# Nanobody substitutions against Wag31

The target is the cell wall synthesis protein Wag31 from Mycobacteriaceae.

Target sequence: MGDGELTAEDLRNVTFEKPPWGKRGYDEKSVQDFVALAARRLDGRGHLSAEDVRAVRFNKPPFGKRGFDEQQVDALLDDIAAAIADLDA

Starting nanobody, numbered sequentially along the chain: QVQLQESGGGLVQPGGSLRLSCAASGRISSDSSMSWFRQAPGKEREFVATAVWSLDTPFYADSVQGRFTVSRDNAKNTVYLQMNSLKPEDTAVYYCAILLDGFSRTRFDYWGQGTQVTVSS

This is the structural model for those sequences.
């Protein structure tokens, strides 16, 4: 059983750009915490499911701050959900 | 074995606030998460919020984002749900649940018995 190309190490090393000027993005700490949960799952620990990944919502960053680019985060979440679904299949 | 006891429910006016507590007895670890669910009459039980013991950031359902805050007291093995700007739609029995390893919106090892929250004028 493979998890495609995405691994826990990939998640531990992932970085995101800031959102386009004028956009706030997703709160950095919230995204980082969730990606850590996903990495645990890809290491064979915990119970995070593809459905949990699809359901997650992130706050906007604190006022005056710019978070992580929403499109990049959303794309990674799709890859995470697919990888976890392959583990559960 | 972990046992969960919710408390703090009651009757409150719309716009008011209420704080729920869920105390865990037994051994829990930094890998654990404690979640709040609610079930209104005639509706399915729905996820409200989760605190993961090892992480700083709680996770919330869209319907309560910005109004509810989860916090925890690790010394007491207790999680709290601060509910502000309450609406009649928040009326429900609120349940606490624990997953001993990881985070899930659907898988839990132990459940509490629930505490009633009623928002009515």
């Amino acid at each position: 059983m493979g998890d495609g190309e995405l691994t826990a190490e990939d998640l531990r090393n992932v970085t995101f750009e800031k959102p386009p000027w004028g956009k706030r993005g997703y709160d950095e700490k919230s995204v980082q915490d969730f990606v850590a949960l996903a990495a645990r799952r890809l290491d064979g620990r915990g119970h995070l499911s593809a459905e949990d990944v699809r359901a997650v919502r992130f706050n906007k960053p604190p006022f005056g701050k710019r978070g992580f680019d929403e499109q990049q985060v959303d794309a990674l979440l799709d890859d995470i959900a697919a990888a976890i679904a392959d583990l559960d299949a | 074995q972990v046992q969960l006891q919710e408390s703090g429910g009651g009757l409150v006016q719309p716009g008011g606030s209420l704080r729920l507590s869920c105390a865990a007895s037994g051994r829990i670890s930094s890998d654990s998460s404690m979640s709040w669910f609610r079930q209104a009459p005639g509706k399915e039980r729905e996820f409200v919020a989760t605190a993961v013991w090892s992480l700083d950031t709680p996770f919330y359902a869209d319907s309560v984002q910005g109004r509810f805050t989860v916090s925890r007291d690790n010394a007491k093995n207790t999680v709290y749900l601060q509910m502000n700007s309450l609406k009649p739609e928040d009326t429900a029995v609120y349940y606490c649940a624990i997953l001993l390893d990881g985070f899930s919106r659907t898988r839990f090892d132990y459940w509490g018995q629930g505490t009633q929250v009623t928002v009515s004028s």

Nothing here was measured: all structures and outcomes are computed predictions.

## Step 1: S54F and T106H

What happens when the binder takes S54F in CDR2 and T106H in CDR3?

Result: The predicted effect is positive, and this design becomes the incumbent. Neither original residue touched the target steadily. Phe54 now rests against target Leu37 and Arg40, while His106 hydrogen-bonds to target Glu51. Either added contact could outweigh the loss of a backbone hydrogen bond between binder Phe103 and target Leu48.

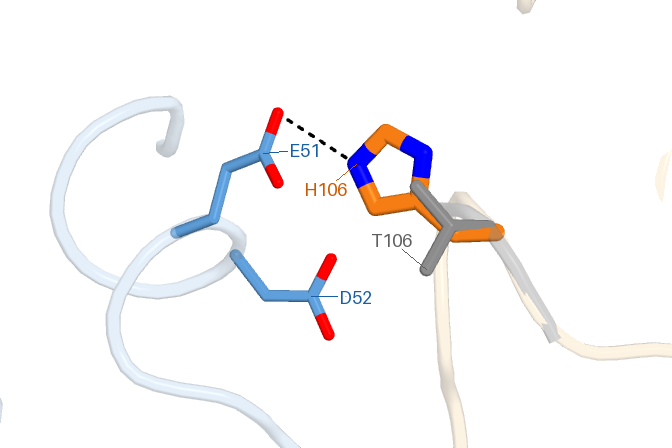
T106H near target Glu51 and Asp52, with the old side chain gray, the new one orange and target residues blue. In every panel, a dashed line is a polar contact in that particular model; only those that persist from model to model count as bonds in the text.

## Step 2: F59Y and R105H

How do F59Y in CDR2 and R105H in CDR3 compare with the incumbent?

Result: The pair is predicted to impair binding. Tyr59 keeps phenylalanine's contact with target Phe34 and Leu37 but loses Val56. His105 hydrogen-bonds to target Asp52, yet lacks arginine's packing against Asp52 and Ala55. Reduced packing at either site may be responsible.

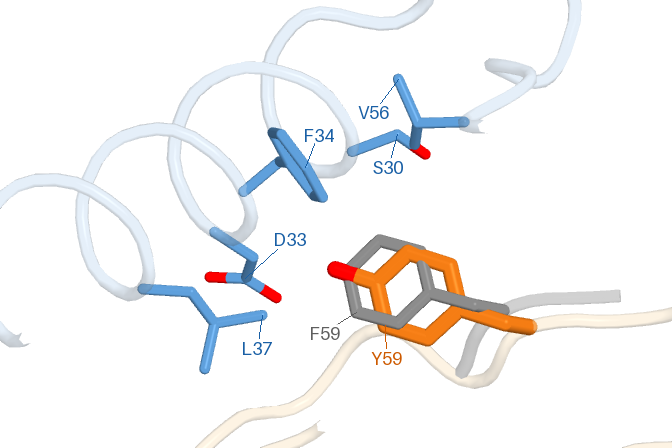
F59Y beside target Phe34, Leu37 and Val56.

## Step 3: D101G and H106T

What follows from D101G and H106T, both in CDR3?

Result: Affinity is expected to fall sharply, and no reliable complex emerges. Asp101 formed a salt bridge with target Arg40 and a hydrogen bond to the Gly46 backbone, which glycine has no side chain to reproduce. Thr106 probably also gives up target Glu51.

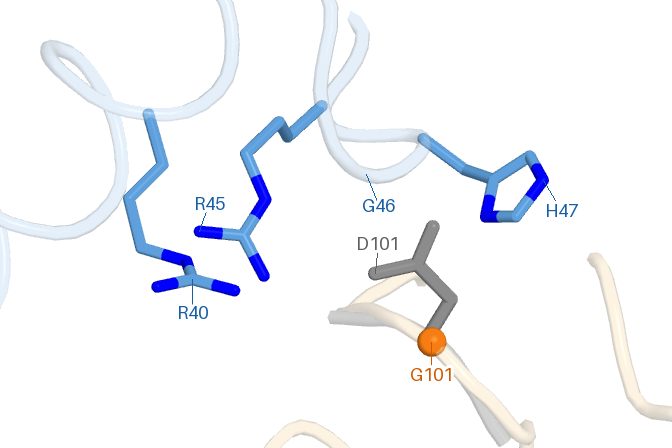
D101G near target Arg40, Arg45 and Gly46.

## Step 4: L55F and F59Y

Does CDR2 gain or lose from L55F with F59Y?

Result: The predicted effect is strongly negative. Phe55 adds target Ala36 to leucine's contacts with Asp33 and Leu37, and Tyr59 retains its neighbours. However, salt bridges vanish from binder Asp31 to target Arg45 and from binder Asp56 to target Lys29. The added bulk may shift these charged groups out of register.

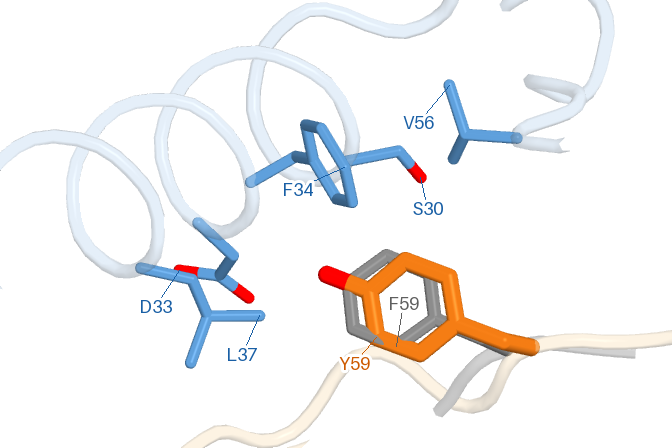
F59Y among target Asp33, Phe34, Leu37 and Val56.

## Step 5: T57Q and R105I

What about T57Q in CDR2 alongside R105I?

Result: These substitutions are predicted to be highly deleterious. Gln57 still lies against target Lys29, Ser30 and Asp33, but loses the hydrogen bond that threonine's hydroxyl gave Asp33. Ile105 keeps only a backbone hydrogen bond to target Asp52. Preserving backbone contacts appears insufficient.

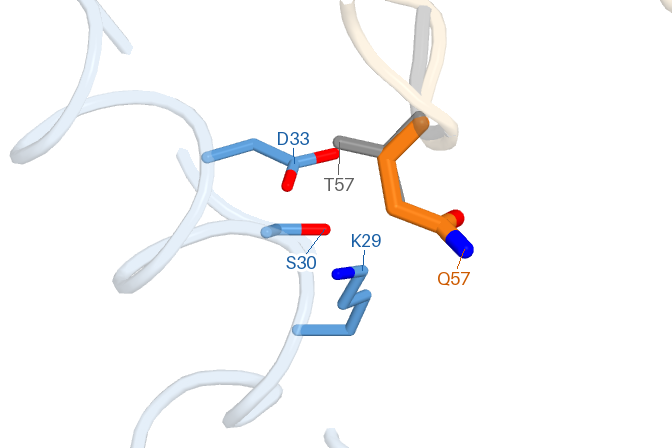
T57Q beside target Lys29, Ser30 and Asp33.

## Step 6: T57R and H106Y

How does the binder fare with T57R and H106Y?

Result: The changes are expected to reduce affinity greatly, and the binder's placement becomes uncertain. Arginine could in principle pair with target Asp33, but may not fit where compact Thr57 sat. Tyrosine may likewise miss histidine's hydrogen bond to target Glu51.

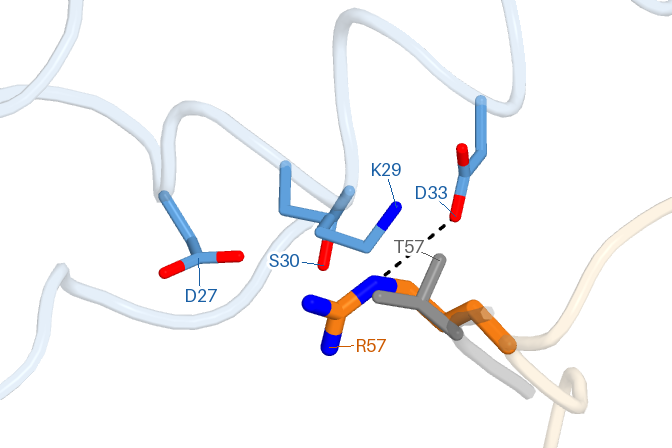
T57R near target Asp27, Lys29, Ser30 and Asp33.

## Step 7: F54W and L55F

What do the neighbouring CDR2 substitutions F54W and L55F bring?

Result: They are predicted to impair binding severely, leaving no dependable arrangement. Phe54 and Leu55 both leaned on target Leu37, so enlarging them together may overcrowd this helix face.

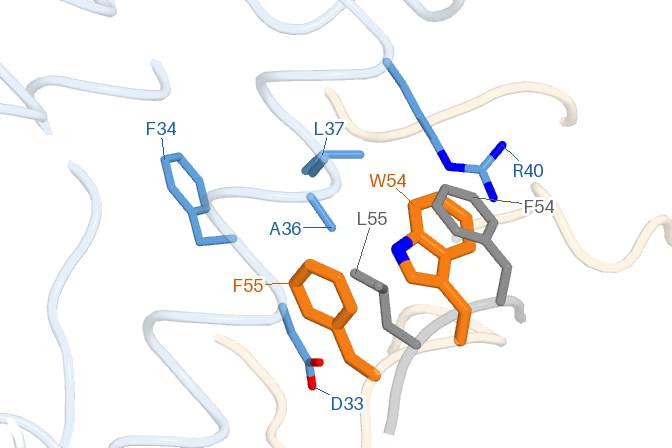
F54W and L55F around target Asp33, Ala36, Leu37 and Arg40.

## Step 8: F59V and R105P

Where do F59V and R105P take the design?

Result: The predicted effect is very negative, with no convincing complex. Valine is probably too small to span target Phe34, Leu37 and Val56. Proline removes both arginine's side chain and the backbone NH available to target Asp52.

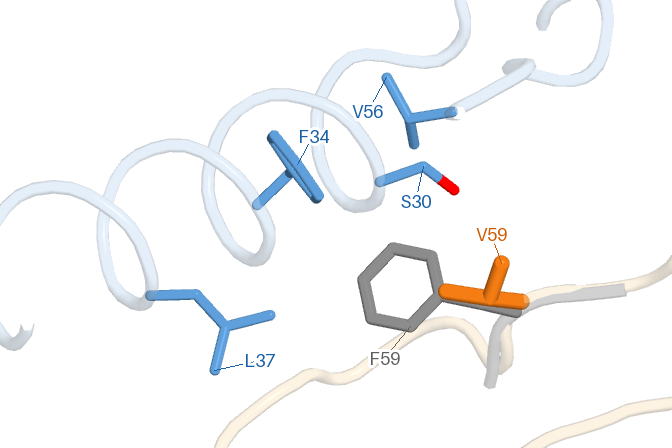
F59V laid onto the earlier design's pose, near target Phe34, Leu37 and Val56.

## Step 9: R105P and H106T

And if R105P is paired with H106T?

Result: This combination is predicted to be strongly deleterious, and its orientation is unresolved. Arg105 and His106 held the adjacent target acids Asp52 and Glu51, so CDR3 plausibly loses its grip on that patch.

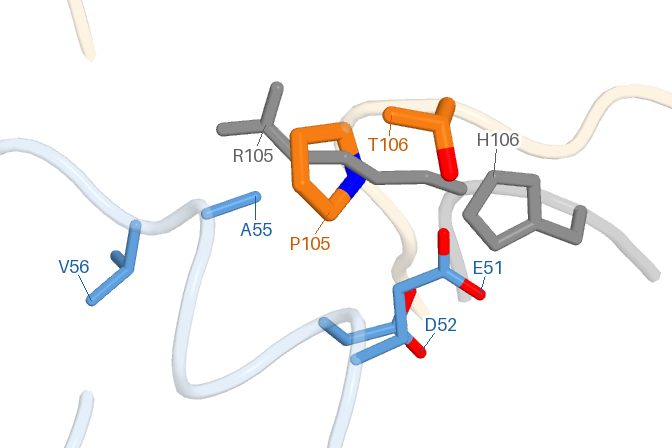
R105P and H106T near target Glu51, Asp52 and Ala55.

## Step 10: F54Y and R105K

What comes of the chemically conservative F54Y and R105K?

Result: A large drop in affinity is expected, without a trustworthy structure. Tyrosine adds a hydroxyl to the ring beside target Leu37 and Arg40, while lysine keeps the charge near target Asp52 but changes its shape. The earlier contacts do not explain so large an effect.

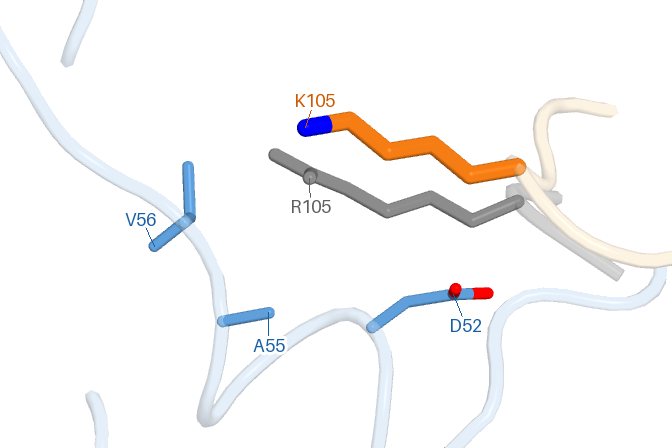
R105K beside target Asp52, Ala55 and Val56.

## Step 11: F103W and F108P

How does CDR3 respond to F103W and F108P?

Result: The pair is predicted to improve binding and is carried forward in the new incumbent. Trp103 keeps target Leu37 and Leu48, reaches Asp52 and restores the backbone hydrogen bond with Leu48. Binder Ser104 gains a hydrogen bond to target Asp52, and Arg105 a salt bridge, although some packing elsewhere lapses. Position 108 makes no steady contact before or after, but proline could help by shaping the loop, so the credit cannot be divided.

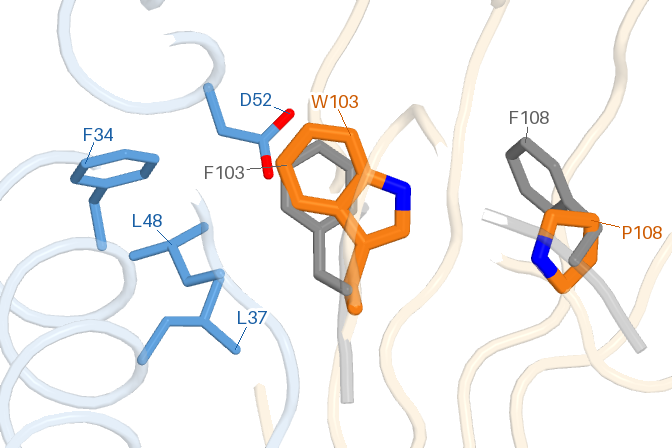
F103W and F108P, with target Leu37, Leu48 and Asp52.

## Step 12: F54M and G102Y

What is the effect of F54M with G102Y in CDR3?

Result: Binding is predicted to be badly impaired, and the binder has no well-defined position. Methionine replaces the flat ring against target Leu37 and Arg40. Gly102 only grazed target Arg40, but tyrosine may lack room there or disfavor the loop's turn.

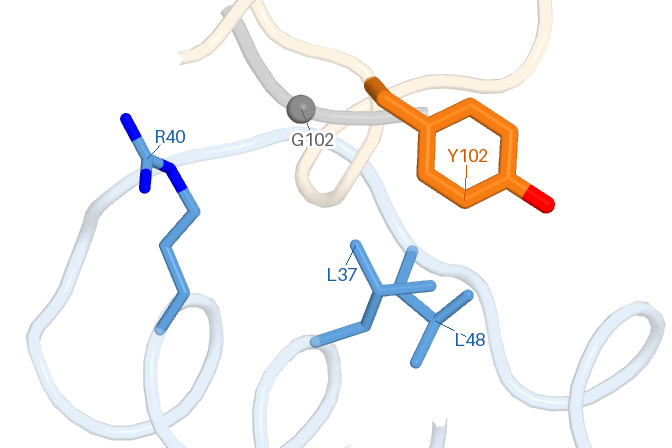
G102Y laid onto the earlier design's pose, near target Leu37, Arg40 and Leu48.

## Step 13: D56G and R105T

Do D56G in CDR2 and R105T help or hurt?

Result: They are expected to reduce affinity substantially. Gly56 keeps a backbone hydrogen bond to target Asp33 but loses the salt bridge to Lys29. Thr105 hydrogen-bonds to target Asp52 but cannot offer a charge. Losing charge pairing in both loops is a likely cause.

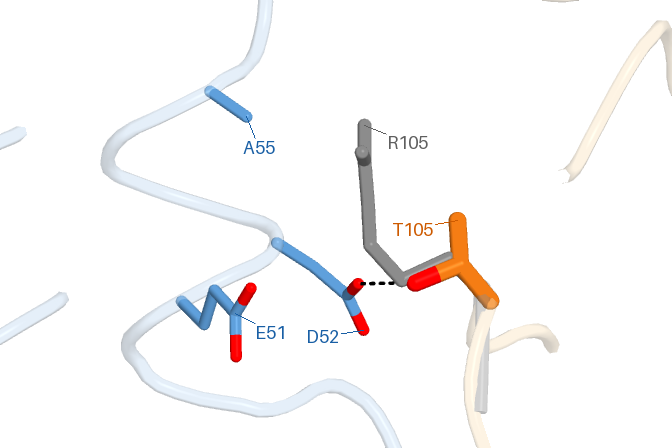
R105T near target Glu51, Asp52 and Ala55.

## Step 14: D101M and R105N

What should we expect from D101M and R105N?

Result: The predicted effect is markedly negative, and no credible complex forms. Asp101 complemented target Arg40, and Arg105 complemented target Asp52. Neither uncharged replacement can make a salt bridge, which may leave CDR3 poorly anchored.

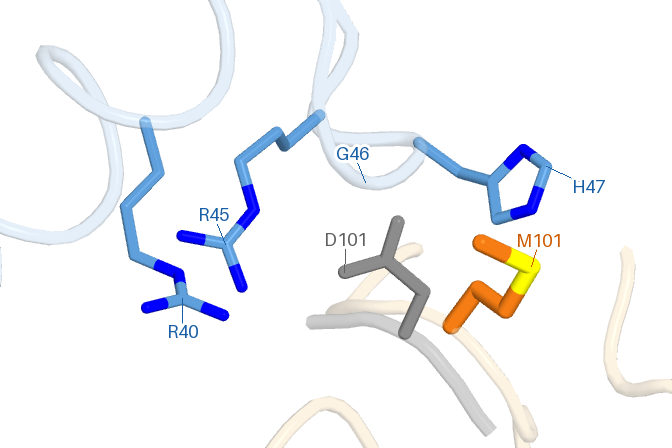
D101M near target Arg40, Arg45 and Gly46.

## Step 15: S32G and R107N

How much do S32G in CDR1 and R107N in CDR3 matter?

Result: The pair is predicted to be about neutral, so the incumbent stays. Position 32 has no steady target contact in either form. Asn107 drops arginine's hydrogen bond to target His47, suggesting that this bond is dispensable.

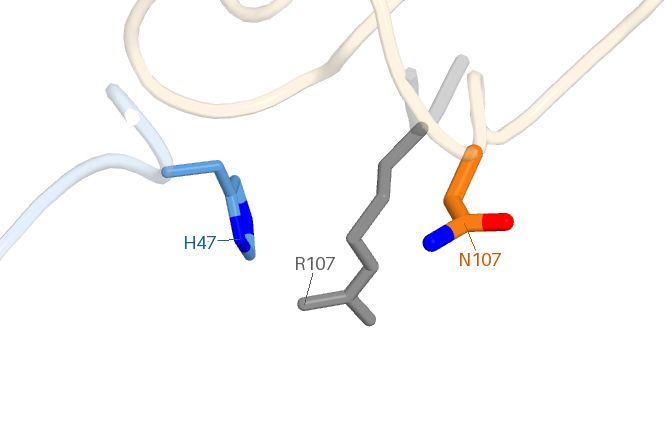
R107N beside target His47.

## Step 16: T57E and S104P

What happens with T57E and, in CDR3, S104P?

Result: These changes are predicted to be severely deleterious, with the binding geometry left in doubt. Glutamate puts a negative charge where threonine hydrogen-bonded to target Asp33, inviting repulsion. Proline removes the serine that touched target His47 and hydrogen-bonded to Asp52.

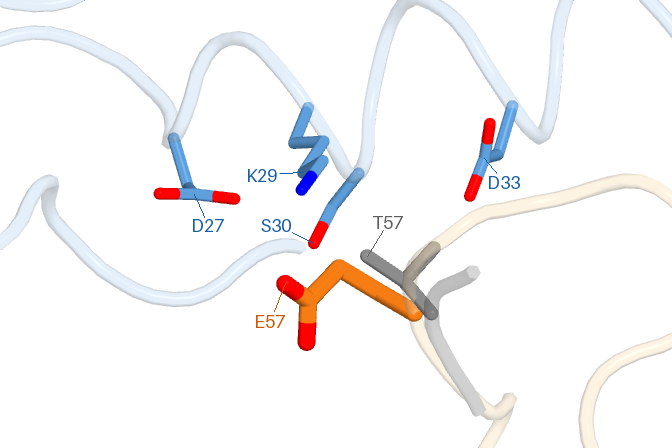
T57E laid onto the earlier design's pose, near target Asp27, Lys29, Ser30 and Asp33.

## Step 17: T57G and R105A

How do the smaller residues of T57G and R105A perform?

Result: Affinity is expected to decline steeply, and the binder cannot be placed reliably. The hydroxyl facing target Asp33 and the charge facing target Asp52 are both gone, presumably weakening each loop's hold.

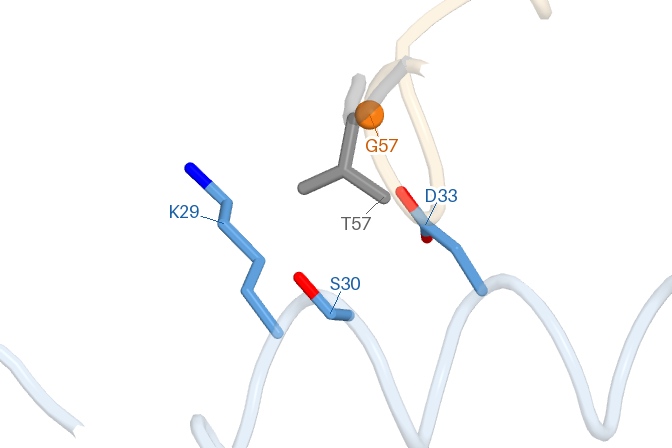
T57G laid onto the earlier design's pose, near target Lys29, Ser30 and Asp33.

## Step 18: T57F and H106G

What does T57F do in company with H106G?

Result: The pair is predicted to impair binding greatly. Phe57 reaches target Phe58 but gives up Lys29 and the side-chain hydrogen bond to Asp33. Gly106 leaves target Glu51, and binder Arg105 loses its salt bridge to target Asp52. The new aromatic contact apparently cannot repay these polar losses.

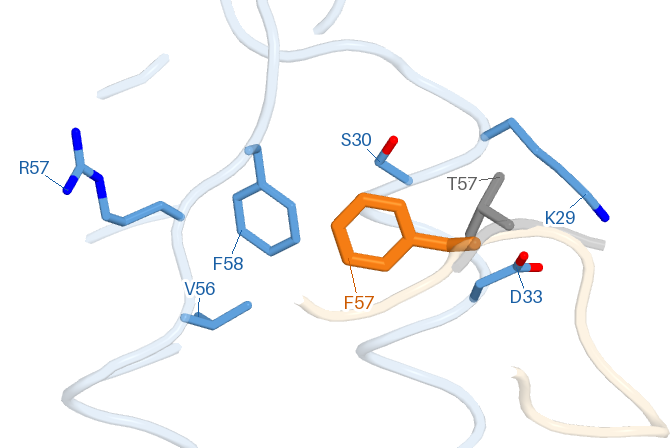
T57F among target Lys29, Ser30, Asp33 and Phe58.

## Step 19: P58I and R107N

What changes with P58I in CDR2 and R107N?

Result: The substitutions are predicted to be beneficial, and both are kept. Neither new residue steadily touches the target, and the bond from position 107 to target His47 disappears. Binder Val52 and Phe59 regain target Leu37 and Val56, respectively, while binder Thr57 leaves target Lys29 and Trp103 leaves target Leu37. Since R107N was part of a neutral pair earlier, removing the proline may let CDR2 settle better, though P58I was never tested alone.

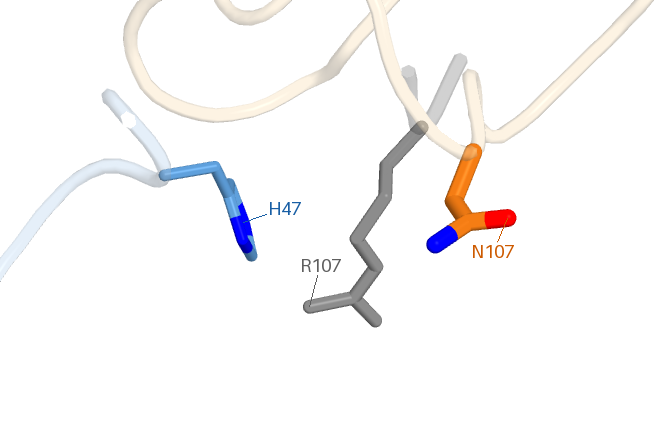
R107N near target His47.

## The resulting design

The best design comes from step 19 and carries S54F, P58I, F103W, T106H, R107N and F108P. Its modelled interface is confident, and it is predicted to bind far better than the start.

Final sequence: QVQLQESGGGLVQPGGSLRLSCAASGRISSDSSMSWFRQAPGKEREFVATAVWFLDTIFYADSVQGRFTVSRDNAKNTVYLQMNSLKPEDTAVYYCAILLDGWSRHNPDYWGQGTQVTVSS

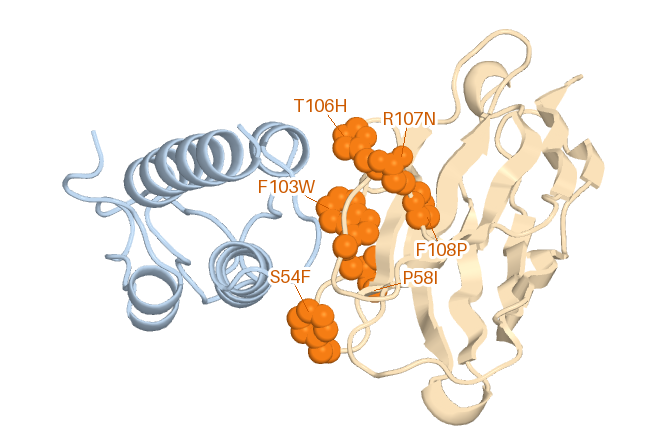
The whole final complex, with the target pale blue, the binder pale orange and side chains that differ from the start as orange spheres.

## What Wag31 wants from a binder

Substitutions always came in pairs, so preferences at single positions are inferences.

The predictions favor well-fitted hydrophobic side chains against the target's Phe34, Leu37, Leu48 and Val56. The binder supplies Val52, Phe54, Leu55 and Phe59 from CDR2, and Trp103 from CDR3.

Around that patch they favor matched charges: binder Asp31 and Asp101 for target Arg40 and Arg45, binder Asp56 for target Lys29, and binder Arg105 for target Asp52. Hydrogen bonds call for small hydroxyl side chains, with binder Thr57 facing target Asp33 and Ser104 facing target Asp52, plus binder His106 for target Glu51.

The predictions argue against replacing binder Thr57, Asp101 or Arg105, since every variant that did so fared worse. They also discourage extra bulk beyond Phe54, Leu55, Phe59 and Gly102, and proline at binder positions 104 and 105. Binder positions 32, 58, 107 and 108 appear more open to change.